The target is a DUF2508 family protein from Enterococcus.

Target sequence: MLNKKNIMGIIQDHQDEIDQLEYELEQARQWCMTESVKSLSNRLSYLRDNQYRYKLQAKAWGLIEKV

Starting nanobody, numbered sequentially along the chain: QVQLVESGGGLVQAGGSLRLSCAASGRTSGINSMGWFRQAPGKEREIVGAILFITRLIYYADSVRGRVTISRDYAQNTVYLQMNSLKPEDTAVYYCAADVLVRISGSSGYEAYEYWGQGTQVTVSS

Structure prediction before any mutation:
Amino acid sequence: MLNKKNIMGIIQDHQDEIDQLEYELEQARQWCMTESVKSLSNRLSYLRDNQYRYKLQAKAWGLIEKV
Amino acid sequence: QVQLVESGGGLVQAGGSLRLSCAASGRTSGINSMGWFRQAPGKEREIVGAILFITRLIYYADSVRGRVTISRDYAQNTVYLQMNSLKPEDTAVYYCAADVLVRISGSSGYEAYEYWGQGTQVTVSS
Repeated sequence: MLNKKNIMGIIQDHQDEIDQLEYELEQARQWCMTESVKSLSNRLSYLRDNQYRYKLQAKAWGLIEKV
Repeated sequence: QVQLVESGGGLVQAGGSLRLSCAASGRTSGINSMGWFRQAPGKEREIVGAILFITRLIYYADSVRGRVTISRDYAQNTVYLQMNSLKPEDTAVYYCAADVLVRISGSSGYEAYEYWGQGTQVTVSS
């Protein structure tokens, strides 16, 4: 259940996963793994969109000033 | 700090198989990838393959693709290199390497690997 107590943790969990996937995406690019790059890029886009929506809610609740 | 110990090298006939192991110990929680490299006498060290720990993607160099398999034992912090259909040109010292995400922003590729084992000799006779 999404609430003021857990939303910032969810945002941080998304950020941790985004950071890890960005690192691995760069490795896949350097190895010219074209299909994996495409797949990872799509997953990152999904994660970033989800995190953005959580950030919008956190801002509406007054927990952050910027998204 | 991380310690890497390779094992499983030796002498094998052409067409044969060999399984190398790399056991990681120490502060292993930060390892993001592990790779296998090799260096033949008079040649530069080259990547054989690597595994990325989060996505579990595995890269194989063209020279070995289809003949090697990399796998990981999560419980033992061990990465394996199974080599099949070995050729004399596979003769080299094989090194295990690990890359730790926490240390270096922006650095990437197999040349950025921070931790290395001492290597294990693989000799393929004709």

All structures and binding effects here are computational predictions, with no experimental measurements behind them.

## Variant 1: N32D

N32D, in CDR1 of the starting nanobody, sharply reduces predicted binding. The parent's N32 rests against target Y23, whereas the aspartate variant cannot be placed reliably on the target. Aspartate is nearly the same size as asparagine, so charge is the likely problem, with the target's acidic E24 close by.

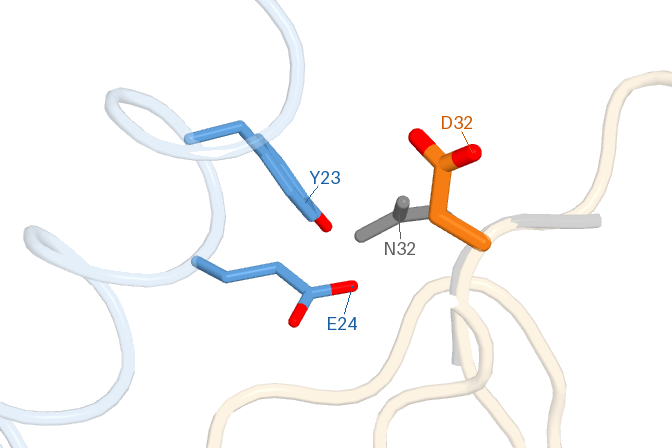
N32D overlaid on the parent's pose near target Y23 and E24, with the old side chain gray, the new one orange and target residues blue. Throughout, dashed lines are the polar contacts of just the one model drawn; a bond that most other predictions lack is treated as absent in the text.

## Variant 2: F53R + T55N

With F53R + T55N in CDR2, predicted binding falls steeply. In the parent, the backbones of F53 and T55 hydrogen-bond to target E24, while the T55 side chain adds its own bond and touches target L40. The variant has no dependable pose. Either mutation could disturb the loop's hold on that glutamate.

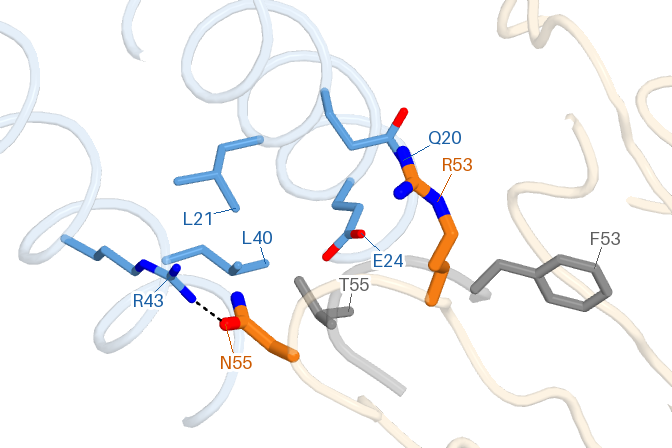
F53R + T55N, shown with target Q20, L21, E24, L40 and R43.

## Variant 3: T55N + L101F

Pairing T55N with the CDR3 mutation L101F also leaves predicted binding greatly reduced. Besides replacing the hydroxyl at target E24, this puts a rigid ring where L101 lies against target Q20 and Y23. Again no clear binding mode emerges. T55N is the common suspect in these two variants, although neither isolates it.

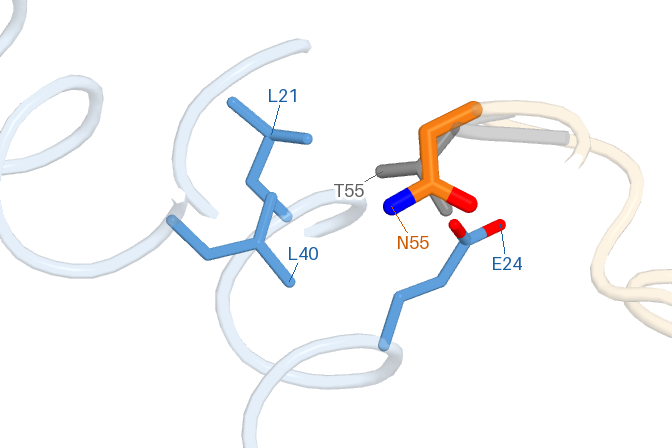
T55N overlaid on the parent's pose beside target L21, E24 and L40.

## Variant 4: T55H

T55H on its own reduces predicted binding, and the position of the nanobody becomes uncertain. Histidine can donate a hydrogen bond, but its ring is probably too bulky for the space that threonine occupies between target E24 and L40.

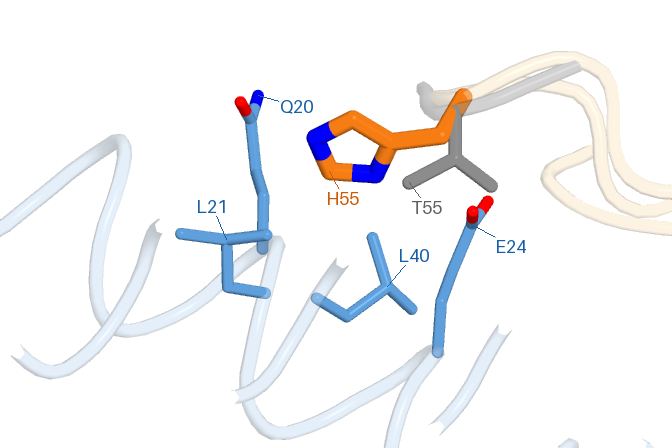
T55H among target Q20, L21, E24 and L40.

## Variant 5: I54V + D99R

I54V + D99R, in CDR2 and CDR3, greatly improves predicted binding. The smaller V54 gives up contact with target Q20 but keeps its packing and backbone bond at E24. Where D99 hydrogen-bonded to target Y23, the longer R99 lies against that tyrosine and reaches target Q27 with a hydrogen bond.

Elsewhere on the nanobody, N32 trades target Y23 for a hydrogen bond to E24, and Y110 engages target D16 and D19. Swapping a negative charge for a positive one plausibly suits this acidic helix, though the two mutations cannot be credited separately. Both are carried into the new parent.

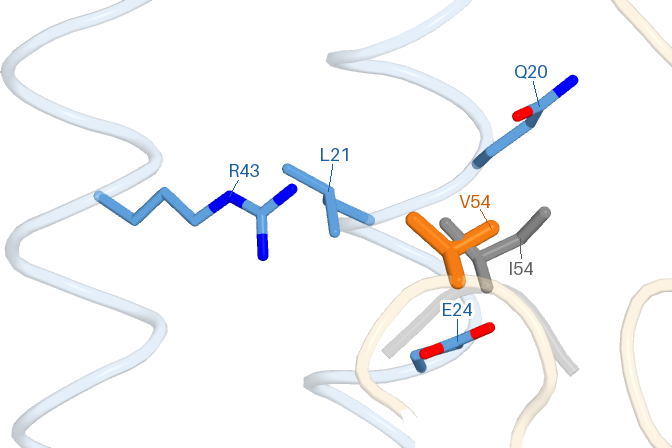
I54V beside target Q20, L21, E24 and R43.

## Variant 6: L52F

Predicted binding is reduced by L52F in CDR2. The parent's leucine sits against target E24, Q27 and W31. Phenylalanine keeps these neighbors and adds Y23, but the nanobody shifts, and target E24 loses its hydrogen bonds with N32 and the backbones of F53 and V54. New contacts, including a bond from nanobody Y59 to that glutamate, apparently do not compensate.

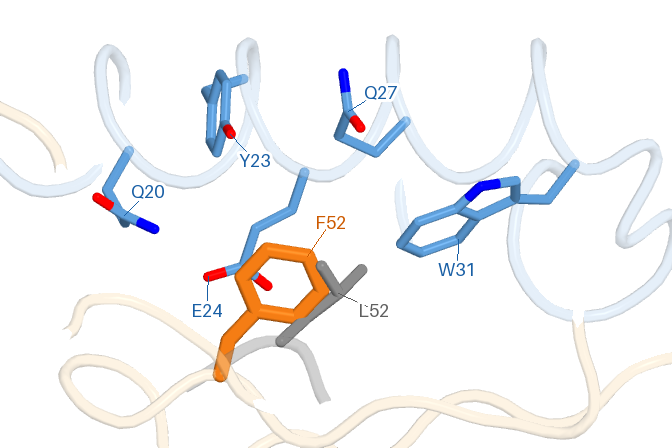
L52F with target Q20, Y23, E24, Q27 and W31.

## Variant 7: L57I + Y110R

L57I + Y110R improves predicted binding, and this variant becomes the parent. In CDR2, residue 57 moves its contact from target S36 to the hydrophobic M33, while nearby V54 regains target Q20. In CDR3, Y110 hydrogen-bonded to target D16 and touched D19, whereas R110 forms a salt bridge with D16. Charge pairing is an attractive explanation, but the isoleucine may contribute too.

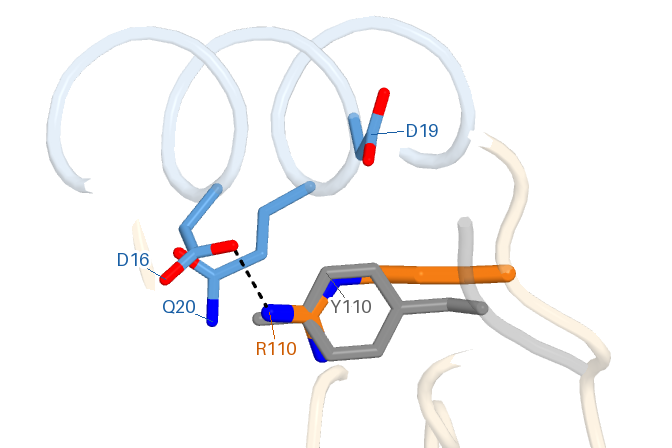
Y110R facing target D16, D19 and Q20.

## Variant 8: L52F

Made in the updated parent, L52F causes a large reduction in predicted binding. The leucine still contacts target E24, Q27 and W31, and with phenylalanine there is now no trustworthy pose. This supports the idea that the ring fits poorly, though the contacts do not explain why the penalty is greater here.

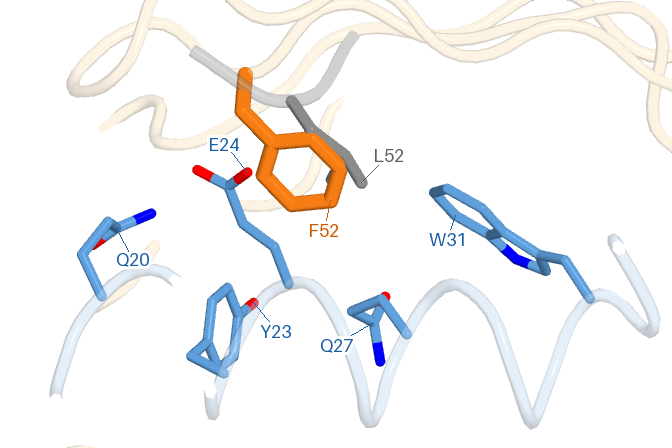
L52F in the updated parent, with target Q20, Y23, E24, Q27 and W31.

## Variant 9: L52N

L52N also reduces predicted binding substantially. The nanobody shifts so that residue 52 leaves target E24, Q27 and W31 for M33 and S36. Nanobody S33 and F37 now meet target W31, but F53 loses its backbone bond to target E24, and V54 leaves target Q20 and L21. A polar amide is probably a poor substitute for leucine against the tryptophan, so the position seems sensitive to chemistry as well as size.

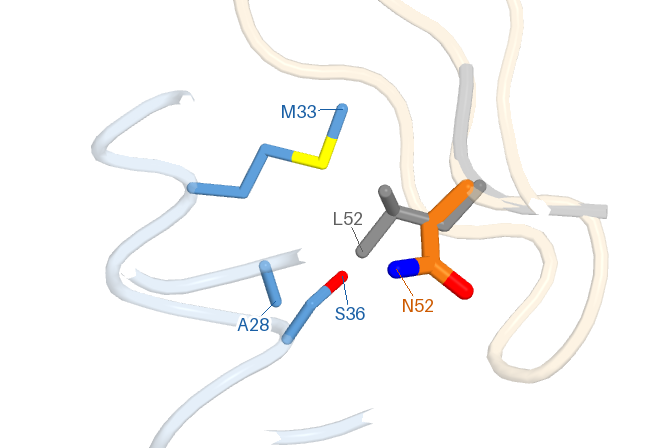
L52N near target A28, M33 and S36, with the parent overlaid on the new pose.

## Variant 10: N32D + L101W

For N32D + L101W, predicted binding is much weaker. The parent's N32 hydrogen-bonds to target E24, while D32 sets a negative charge beside it, consistent with the repulsion suspected in variant 1. W101 retains target Y23 but loses the leucine's contact with Q20. Nanobody R99 also loses its bond to target Q27, and A112 leaves target Y23. The tryptophan may be crowding its neighbors, but its share of the loss is unknown.

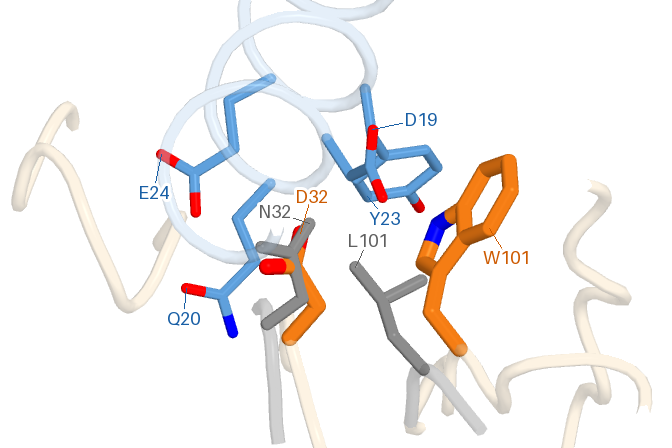
N32D + L101W along target D19, Q20, Y23 and E24.

## Variant 11: R103S + S108G

R103S + S108G in CDR3 leaves predicted binding essentially unchanged, and the parent is retained. R103 had a salt bridge with target D16, and S108 only grazed target Q15. Neither replacement makes a lasting contact. The bridge may be dispensable because nanobody R110 already pairs with the same aspartate.

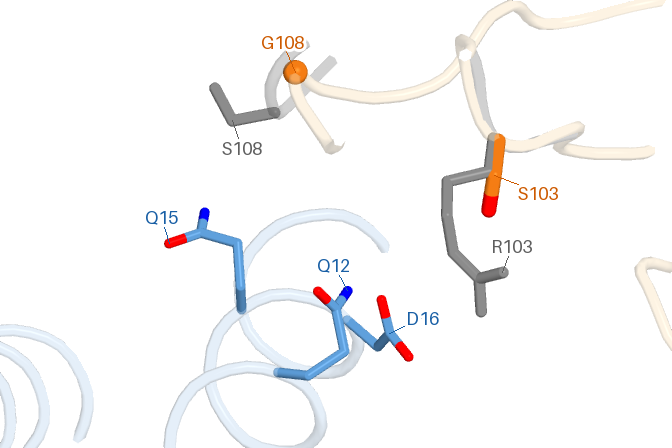
R103S + S108G near target Q12, Q15 and D16.

## Variant 12: L52F + E111Y

Combining L52F with E111Y in CDR3 strongly reduces predicted binding. The parent's E111 only brushes target Y23, whereas L52 is well seated against target E24, Q27 and W31. The variant's placement is unresolved. L52F alone has a similar effect in this parent, so all we learn about the tyrosine is that it offers no rescue.

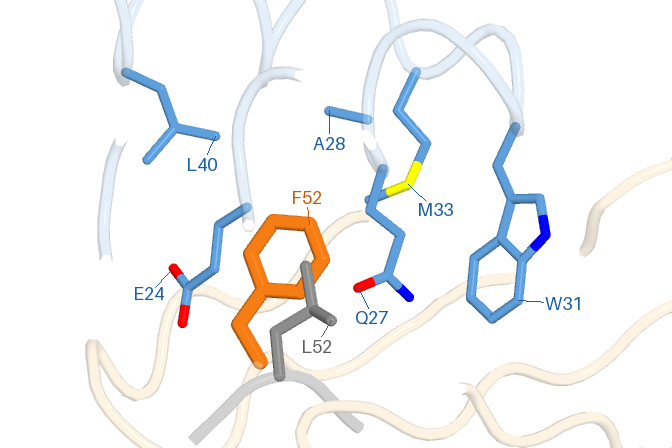
L52F with target E24, Q27, A28, W31, M33 and L40.

## Variant 13: T55E + L101A

Predicted binding drops markedly with T55E + L101A, and no convincing complex forms. Glutamate replaces a hydrogen-bond donor to target E24 with a longer side chain of like charge. Alanine removes most of the hydrocarbon that covered target Q20 and Y23. Both are plausible liabilities, and their effects cannot be separated.

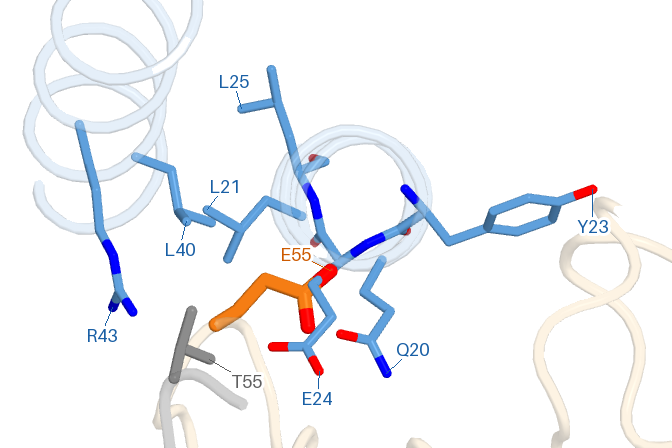
T55E overlaid on the parent's pose, surrounded by target residues including L21, E24, L40 and R43.

## Variant 14: T55S

With T55S, predicted binding is improved, and the mutation is carried forward. Serine preserves the backbone and side-chain hydrogen bonds to target E24. It lacks threonine's methyl group and no longer touches target L40, but nanobody I57 now reaches both that leucine and target S36.

The smaller residue may let the loop settle more comfortably. A need for a small hydroxyl side chain would also fit the losses in variants carrying asparagine, histidine or glutamate here.

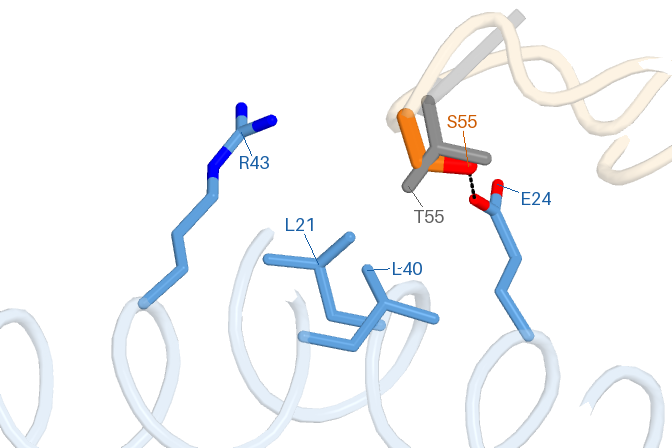
T55S beside target L21, E24, L40 and R43.

## Variant 15: L52Y + R99F

L52Y + R99F reduces predicted binding. Y52 makes hydrogen bonds to target Q27 and W31 but gives up the leucine's packing against the tryptophan, as does nanobody A50. F99 only skims target Y23 and cannot supply the arginine's bond to Q27. The backbone bond from F53 to target E24 goes too, as it did in variants 6 and 9. New salt bridges, from R103 to target D19 and from R110 to target E22, seem insufficient to offset these central losses.

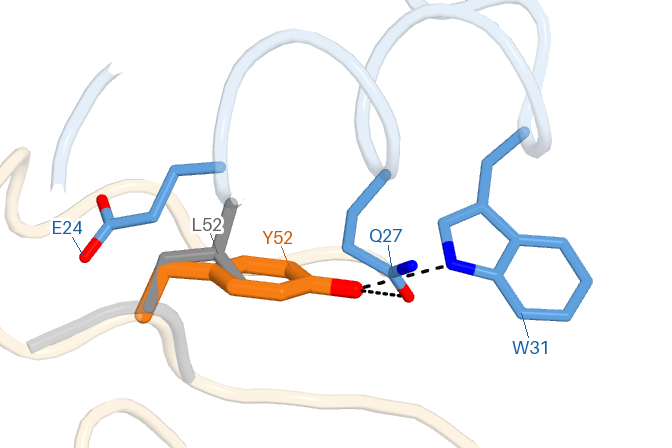
L52Y against target E24, Q27 and W31.

## Variant 16: I31Q + R99S

Under I31Q + R99S, predicted binding is heavily reduced. Residue 31 in CDR1 makes no persistent target contact in either form. S99 hydrogen-bonds to target Y23, as the original aspartate did, but no longer reaches Q27. The nanobody shifts, separating N32 from target E24, L101 from target Y23 and R103 from target D16. Loss of the arginine is the likelier cause, although an indirect effect of I31Q cannot be excluded.

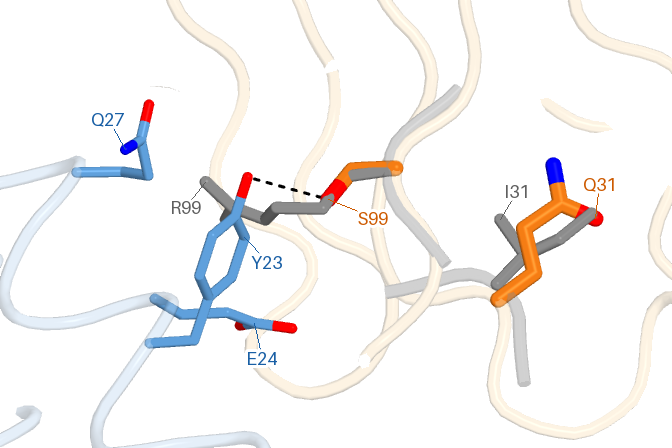
I31Q + R99S, shown with target Y23, E24 and Q27.

## What the target wants

The best design is variant 14, which carries I54V + T55S + L57I + D99R + Y110R. Its predicted binding is greatly improved over the start, and its interface is modelled with confidence.

Its sequence is: QVQLVESGGGLVQAGGSLRLSCAASGRTSGINSMGWFRQAPGKEREIVGAILFVSRIIYYADSVRGRVTISRDYAQNTVYLQMNSLKPEDTAVYYCAARVLVRISGSSGREAYEYWGQGTQVTVSS

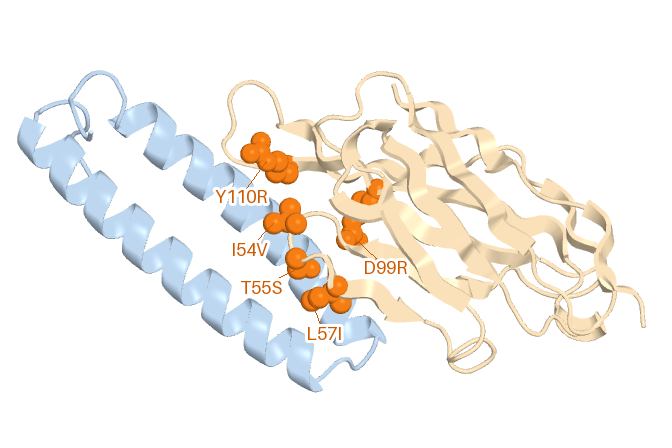
The whole final complex, with the target pale blue, the nanobody pale orange and side chains that differ from the start as orange spheres.

The predictions favor a binder organized around target E24, which accepts hydrogen bonds from nanobody N32, the backbone of residues 53 to 55, and the S55 hydroxyl. Position 32 does best as the neutral amide, and position 55 as a small hydroxyl residue. Aliphatic side chains surround this polar center: L52 against target Q27 and W31, V54 against target Q20 and L21, and I57 against target M33, S36 and L40. Nanobody I47, A50 and Y59 also cover the tryptophan.

In CDR3, the favored designs keep leucine at 101 over target Q20 and Y23, with arginine at 99 spanning target Y23 and Q27 and at 110 pairing with target D16 and D19. Support for these three comes only from combined mutations, and the salt bridge from R103 appears optional.

The predictions argue against acidic residues next to target E24, larger side chains at nanobody position 55, and aromatic rings or asparagine in place of L52. Extra contacts elsewhere do not appear to repay the loss of CDR2's backbone bonds to target E24.